A glutamate sits on a strand among aromatic side chains, a charged spot in a largely greasy site. It belongs to our target, a GyrI-like domain-containing protein from an unclassified Rhodoblastus.

The target: MLEAMEIVDMADFDVALIPVEVEAARIRDVMGSTLAELRAAVAAQGIAADGPWLTHHWRQPGEKFLFDLCLPTPRPVAATGRIRPGVISAARIARCHYVGDYSGLPGAWTAFSSWVAAQGVKTRADFWEIYLCGPASGLPPQEWRTELVKPLD

The starting design, a 78-residue minibinder with three helices: DIYFAIYQLLFYYAINLDAGSRRRVKRQLRRLLRRLERYYRDNHSYSSDDDDDDERYRIARSAVKSVLSQLDEEEEQQ

Computed backbone of the complex, before any changes:
């Protein structure tokens, strides 16, 4: 179920990130351990990062995925191993919320992308998803909430 | 785009912890695979002279089959 489709200005914010390049068939092998690694590294630096995690995708998914796995931070992290400080840059964005389990996300992106096209705006190639409420919440899957973001030119 | 939908489902399979959602993703992947095979057949027979379309199709089909095989193995381990 899609909610709150809008165009707004977004301020930049700091993230701790791990860049991920992985074949589609192997994402499951790395996803959980990569997120755990990121959370542990941020905590080891004494940084409180209580916000939802997100994936920032540099292009449409294909045989290989290319995205940053990100955790918003109140201040920049120090680079260590494969953890990097980053910034999600200020931009004009289209955004919406998808409510439901993750099997409905492809349909949500189709509907949201159609809405964005109808607004007559130019879009960038990247996009991100913010997992506001997901499996770790303990809530039923029909109550999960994912924010979809498409930056504009 | 059917390729975009397939790769999104593969990603969401990877981050899904709920068994019921995995079952739904499995069914959706099977439906999309059949649609992809139909789409490729219909578009390839008349208009395509580009070997990149054949490669794109084979890669996507192989990835979906690999994940479906993983899902079948996980069910047997239950």
């Amino acid at each position: 179920m899609l909610e709150a489709m809008e165009i707004v200005d977004m301020a930049d914010f700091d993230v701790a990130l791990i860049p991920v390049e992985v074949e589609a068939a192997r994402i499951r092998d790395v996803m959980g351990s990569t997120l755990a690694e990121l959370r542990a590294a941020v905590a080891a630096q004494g940084i409180a990062a209580d916000g939802p995690w997100l994936t920032h995708h540099w292009r449409q998914p294909g045989e290989k995925f290319l995205f940053d796995l990100c955790l918003p931070t109140p201040r920049p992290v120090a680079a260590t191993g494969r953890i990097r400080p980053g910034v999600i840059s200020a931009a004009r964005i289209a955004r919406c919320h998808y409510v439901g389990d993750y099997s409905g996300l492809p349909g949500a992106w189709t509907a949201f992308s159609s809405w964005v096209a109808a607004q007559g705006v130019k879009t960038r190639a990247d996009f991100w998803e913010i997992y506001l409420c997901g499996p770790a919440s303990g809530l039923p899957p029909q109550e999960w909430r994912t924010e979809l973001v498409k930056p504009l030119d | 785009d059917i390729y975009f939908a397939i790769y999104q489902l593969l990603f969401y399979y990877a981050i899904n912890l709920d068994a019921g959602s995995r079952r739904r993703v499995k069914r959706q992947l099977r439906r999309l695979l059949r649609r992809l095979e139909r789409y490729y057949r219909d578009n390839h027979s008349y208009s395509s002279d580009d070997d990149d379309d054949d490669e794109r199709y084979r890669i996507a089909r192989s990835a979906v089959k690999s994940v479906l095989s993983q899902l079948d193995e996980e069910e047997e381990q239950q």

Every structure and binding effect here is computed, and however reasonable it looks, none has been measured.

The binder's first helix lies across the site, with Tyr12 hydrogen-bonded to that glutamate, the target's Glu129. Each variant is compared with the parent sequence, the best design up to that point.

## Serine to aspartate

The binder's Ser66, on helix 3, only grazes the target's Ala25. What does S66D do?

It is predicted to be harmless, but no gain, and the parent sequence stays. Aspartate skims the target's Ala25 and Arg26, perhaps too short to use the nearby positive charge.

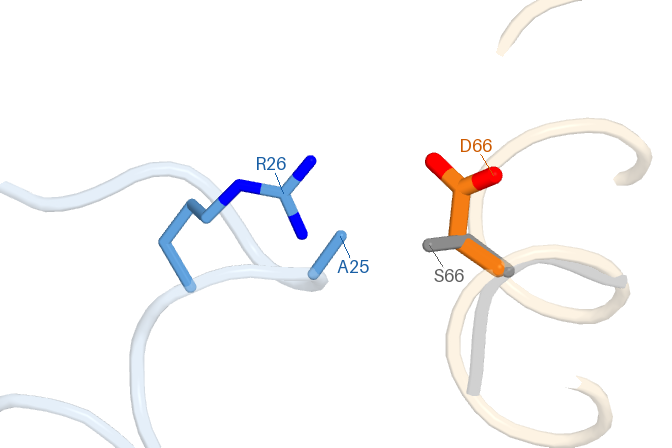
S66D beside the target's Ala25 and Arg26, with the old side chain gray, the new one orange and target residues blue. In every panel, a dashed line is a polar contact in that particular model; the text follows the consensus of the predictions, so the two can differ.

## Three light contacts

The binder's Leu10, Asp18 and Gln70 brush the target's Ala24, Pro141 with Trp144, and Ala25, respectively. How does L10A+D18Y+Q70D fare?

By the model, it is far less likely to bind, and it has no reliable pose. Such faint contacts do not explain the loss.

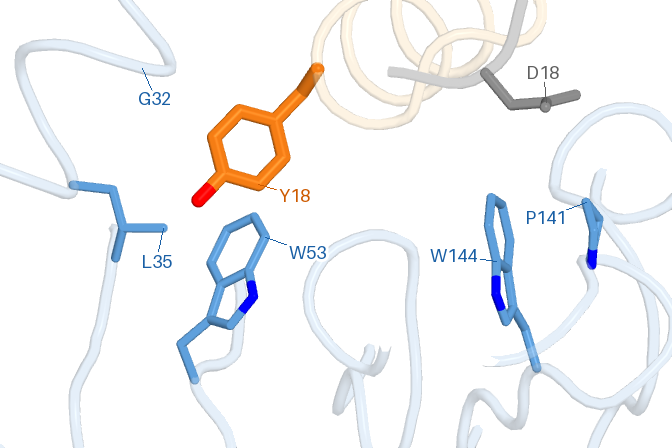
D18Y, laid onto the earlier pose, with the target's Trp53, Pro141 and Trp144.

## Polar side chains around the first loop

The binder's Tyr12 packs against the target's Tyr102, Leu105 and Pro106 and hydrogen-bonds to Trp109 and Glu129. In the following loop, Ile15 meets the target's Met31, Tyr102 and Tyr131, and Leu17 grazes Pro135. What comes of Y12D+I15N+L17K?

The combination is predicted to be harmful, and no dependable pose emerges. Polar groups probably suit this greasy surface poorly, though no single mutation can be blamed.

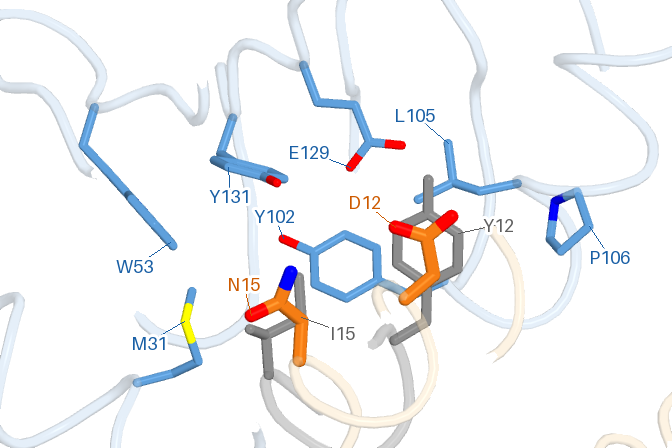
Y12D and I15N among the target's Met31, Tyr102, Glu129 and Tyr131.

## Alanine to threonine

On helix 3, the binder's Ala63 makes no lasting contact. Does A63T matter?

It is predicted to be helpful, and the variant becomes the parent sequence. Threonine rests against the target's Ala24 and Ala25, so a slightly larger side chain seems to fill a gap.

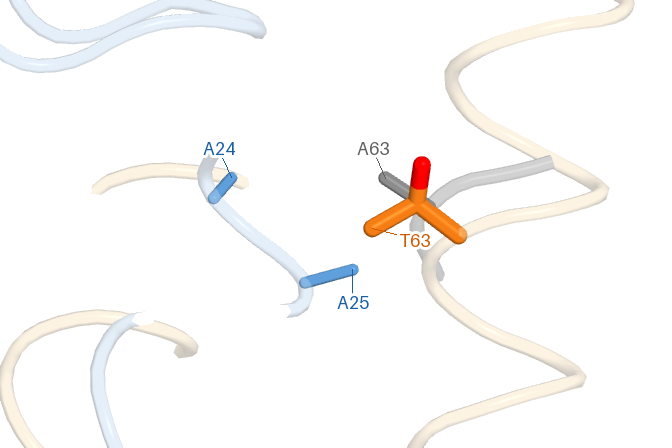
A63T with the target's Ala24 and Ala25.

## Moving a tyrosine

The binder's Tyr7 lies against the target's Ala24, Phe65 and the Pro61–Glu63 loop. Gln8 touches the target's Pro61 and Pro106, Ile15 sits by Met31 and neighboring rings, and Gln28 hydrogen-bonds to the Ser103 backbone. What about Y7N+Q8V+I15L+Q28Y?

This variant is much less likely to bind, by the model, which cannot place it with confidence. Losing the broad ring at position 7 is one plausible cause.

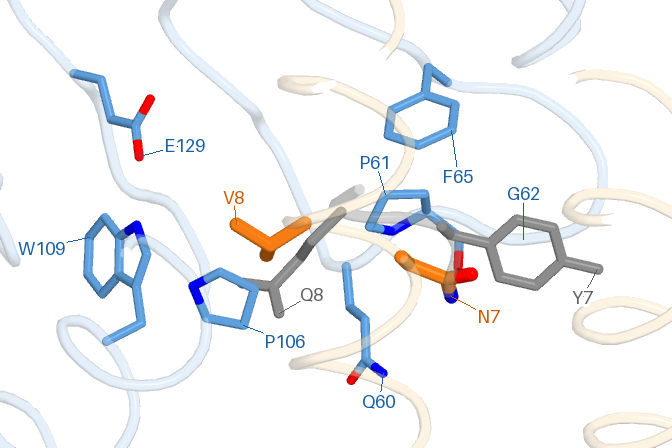
Y7N and Q8V near the target's Pro61, Phe65 and Pro106.

## Two added acids

The binder's Tyr12 bonds to the target's Glu129, Asn16 touches Pro135, Arg24 forms a salt bridge with Asp101, and Thr63 covers Ala24 and Ala25. Where does Y12D+N16G+R24E+T63I lead?

It is predicted to be very harmful. The pose shifts, the binder's Glu24 loses steady contact, and its Asp12 lies near the target's Glu129. Repulsion between acids likely contributes.

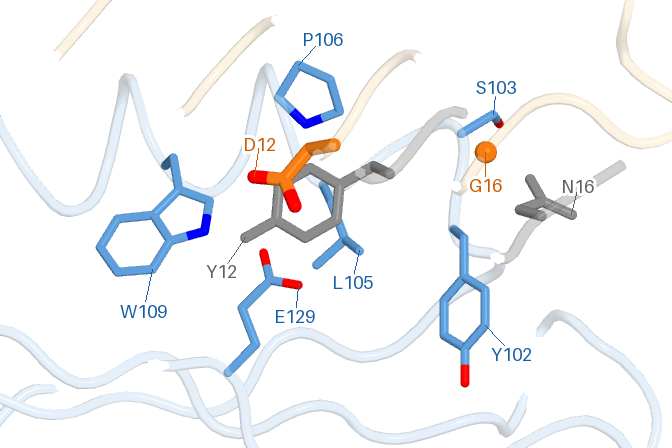
Y12D and N16G near the target's Tyr102 and Glu129, with the old binder laid onto the new pose.

## An isomer and an ion pair

The binder's Ile15 packs against the target's Met31, Trp53, Tyr102 and Tyr131. Asp18 brushes the target's Trp144, Ile59 touches Glu63, and Glu74 pairs with Arg28. What follows from I15L+D18T+I59A+E74L?

The set is predicted to be harmless, without improving on the parent sequence. Leu15 keeps isoleucine's partners and Ala59 still reaches the target's Glu63. The salt bridge to Arg28 disappears, so it seems dispensable here.

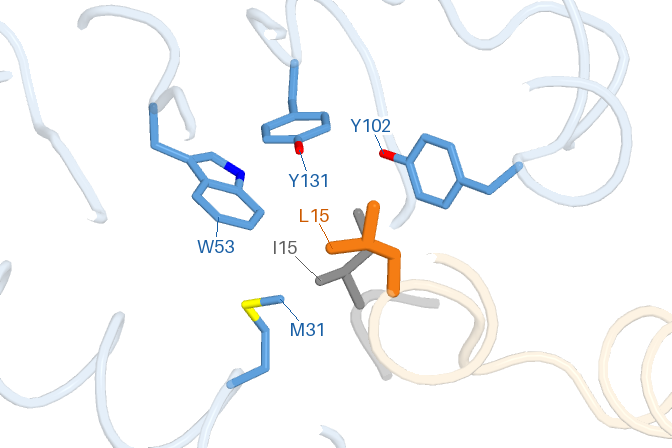
I15L among the target's Met31, Trp53, Tyr102 and Tyr131.

## The loop and helix 3

The binder's Asn16 touches the target's Pro135, Ile59 meets Glu63, and Ser66 now has no steady partner. How does N16D+I59A+S66E compare?

By the model, it is more likely to bind, and it becomes the parent sequence. Asp16 adds the target's Trp144, Glu66 packs against Ala25, and the binder's Gln70 bonds to that alanine's backbone. These gains may outweigh a lost salt bridge to the target's Asp101, but the credit cannot be divided.

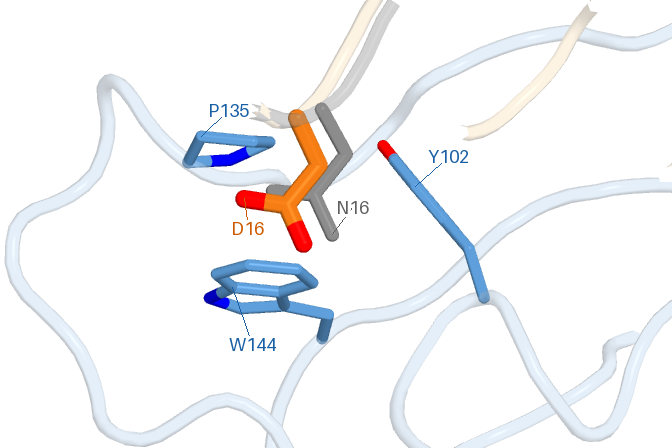
N16D with the target's Tyr102, Pro135 and Trp144.

## Redistributing rings

The binder's Phe4 touches the target's Gln60, Gln8 meets Pro61 and Pro106, Asp16 lies against Pro135 and Trp144, and Leu71 skims Arg28. What happens with F4N+Q8V+D16F+L71Y?

A very harmful effect is predicted. Phe16 packs against the target's Tyr102 instead, and the binder's Tyr12 loses its bond to Trp109. A bulky ring may disturb the loop, though the contacts leave the cause uncertain.

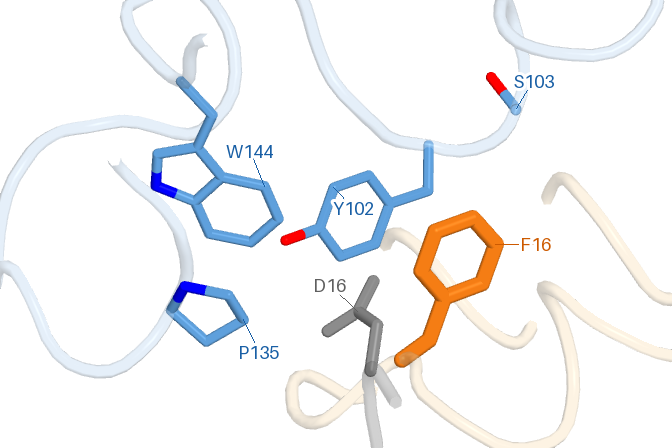
D16F near the target's Tyr102, Pro135 and Trp144.

## Around an arginine

The target's Arg28 lies near the binder's like-charged Arg22 and pairs with its Glu74, while the binder's Phe4 touches Gln60. What is the effect of F4D+R22Y+E74D?

Together they are predicted to be harmless, and the parent sequence stays. Tyr22 hydrogen-bonds to the target's Arg28 and Asp74 keeps the salt bridge. Packing lost along helix 1 may cancel the benefit.

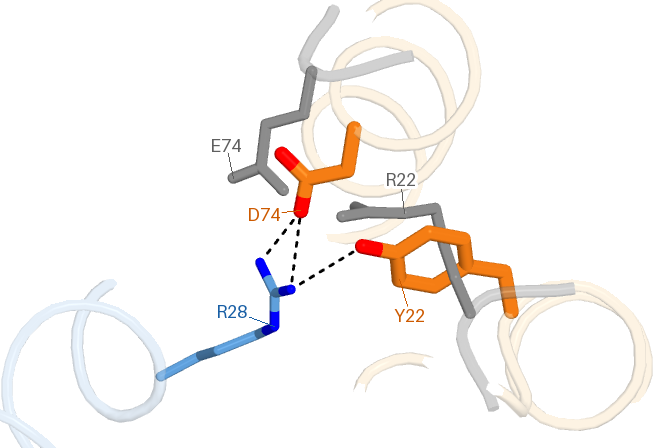
E74D and R22Y around the target's Arg28.

## Resizing side chains on helix 1

The binder's Ala5 grazes the target's Pro106, Tyr7 spans Ala24, Phe65 and the Pro61 loop, Leu10 skims Ala24 and Ile27, and Glu74 pairs with Arg28. And A5L+Y7T+L10V+E74I?

It is far less likely to bind, by the model. Thr7 keeps the target's Pro61 and Phe65 but loses Ala24, Gly62 and Glu63. Since an earlier variant tolerates losing the Arg28 salt bridge, the missing ring is the stronger suspect.

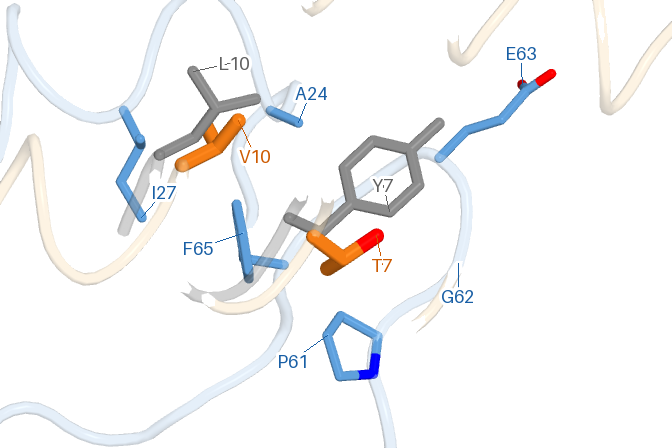
Y7T and L10V with the target's Ala24, Pro61, Glu63 and Phe65.

## Alanine to leucine

The binder's Ala5 only just reaches the target's Pro106. What does A5L do alone?

It is predicted to be harmless and is not kept. Leucine packs against the proline for no clear gain, which suggests that the previous loss arises from the other mutations.

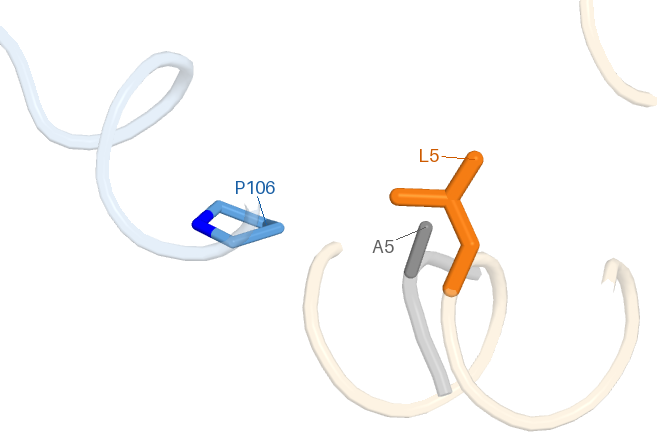
A5L beside the target's Pro106.

## Methionine and close relatives

The binder's Gln8 touches the target's Pro61 and Pro106, Leu10 brushes Ala24 and Ile27, Ile15 sits by Met31 and its neighboring rings, and Asp16 meets Pro135 and Trp144. How does Q8M+L10I+I15L+D16N do?

The set is predicted to be helpful and gives the new parent sequence. Met8 packs against the target's Pro61 and Phe127, and the binder's Phe4 gains Trp109 and Phe127, although Tyr12 loses its bond to Trp109. A fuller hydrophobic cluster may explain the gain, but no mutation is isolated.

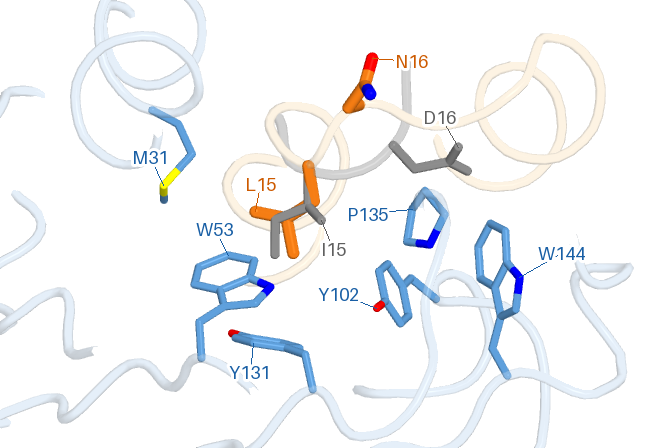
I15L and D16N with the target's Met31, Trp53, Tyr102, Pro135 and Trp144.

## Aliphatic replacements

The binder's Phe4 now touches the target's Gln60, Pro61, Trp109 and Phe127, and Tyr7 covers the Pro61 loop. Glu66 and Glu74 pair with the target's Arg26 and Arg28. What of F4I+Y7M+E66P+E74D?

This is predicted to be very harmful. Ile4 misses the target's Trp109 and Phe127, Met7 misses Gly62 and Glu63, and both salt bridges go. Proline, lacking a backbone NH, may also distort helix 3.

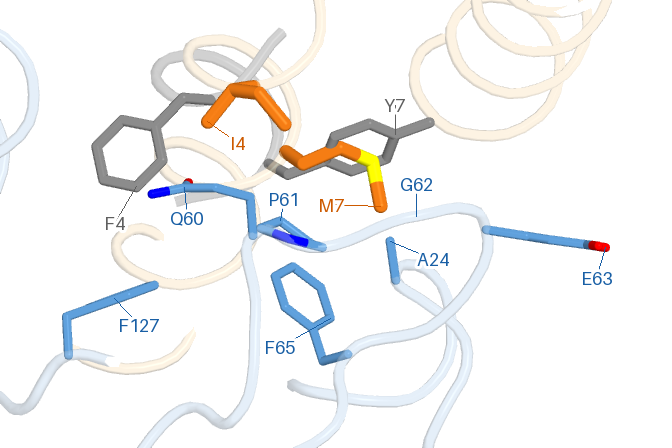
Y7M and F4I near the target's Pro61, Glu63, Phe65 and Phe127.

## A lysine on helix 1

The binder's Phe11 nestles among the target's Ile27, Met31, Thr55, His57, Phe65 and Phe67. Tyr12 bonds to the target's Glu129, and Asp18 skims Pro141 and Trp144. What results from F11K+Y12N+D18M?

By the model, the variant is much less likely to bind. Yet Lys11 forms a salt bridge with the target's Glu129 and hydrogen bonds to Thr55, His57 and Tyr131, while Met18 gains packing. These probably cannot repay burying a charge and removing both rings.

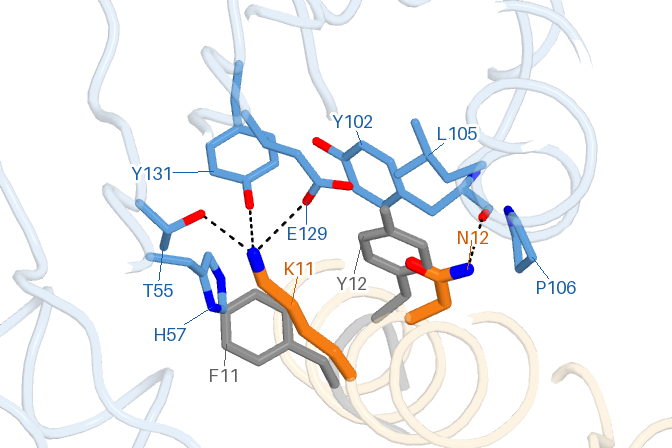
F11K and Y12N with the target's Thr55, His57, Glu129 and Tyr131.

## Three hydrophobic positions

The binder's Phe4 lies by the target's Trp109 and Phe127, Phe11 by Phe65 and Phe67, and Leu15 by Met31 and Trp53. How does F4D+F11M+L15A compare?

It is predicted to be very harmful, with no trustworthy pose. An earlier parent sequence tolerates F4D, which points toward positions 11 and 15, though Phe4 has since gained partners.

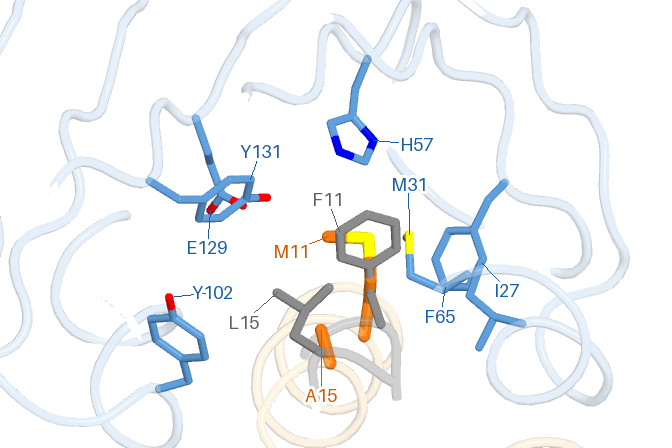
F11M and L15A, laid onto the earlier pose, among the target's Met31, Phe65 and Tyr131.

## Both contacting helices

The binder's Tyr7 covers the target's Pro61 loop, Met8 meets Pro61 and Phe127, and Glu66 and Glu74 pair with Arg26 and Arg28. What does Y7M+M8S+E66D+E74K bring?

Binding is far less likely, by the model, and the pose is unresolved. Reduced packing and a lysine facing the target's Arg28 could both contribute.

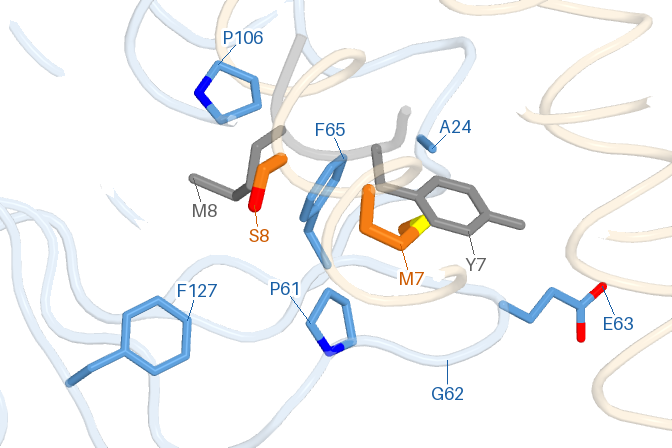
Y7M and M8S near the target's Pro61, Phe65 and Phe127.

## What this target wants

The best design carries Q8M+L10I+I15L+I59A+A63T+S66E, with position 16 back to asparagine. By the model, it is far more likely to bind than the start, and its predicted interface is confident.

Its sequence: DIYFAIYMLIFYYALNLDAGSRRRVKRQLRRLLRRLERYYRDNHSYSSDDDDDDERYRAARSTVKEVLSQLDEEEEQQ

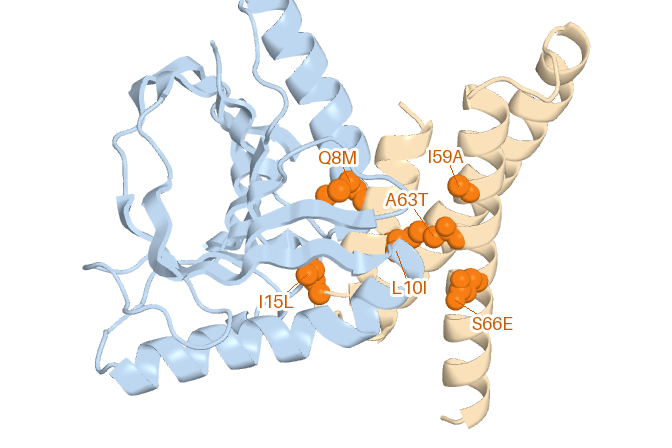
The final complex, with the target pale blue, the binder pale orange and side chains that differ from the start as orange spheres.

The predictions favor aromatic rings on the binder's first helix: Tyr7 against the target's Pro61 loop, Phe11 in the pocket by Phe65 and Phe67, and Tyr12 bonded to Glu129. Every variant replacing one of them fares worse, though always alongside other mutations. They also favor leucine or isoleucine at binder position 15, and Phe4 with Met8 near the target's Phe127.

On helix 3, threonine at position 63 is the only improvement traced to a single mutation. Glu66 and Glu74 complement the target's Arg26 and Arg28, although the latter pairing appears optional.

The predictions argue against shrinking the central hydrophobic side chains, burying charge among them, placing an acid beside the target's Glu129, or putting proline into helix 3.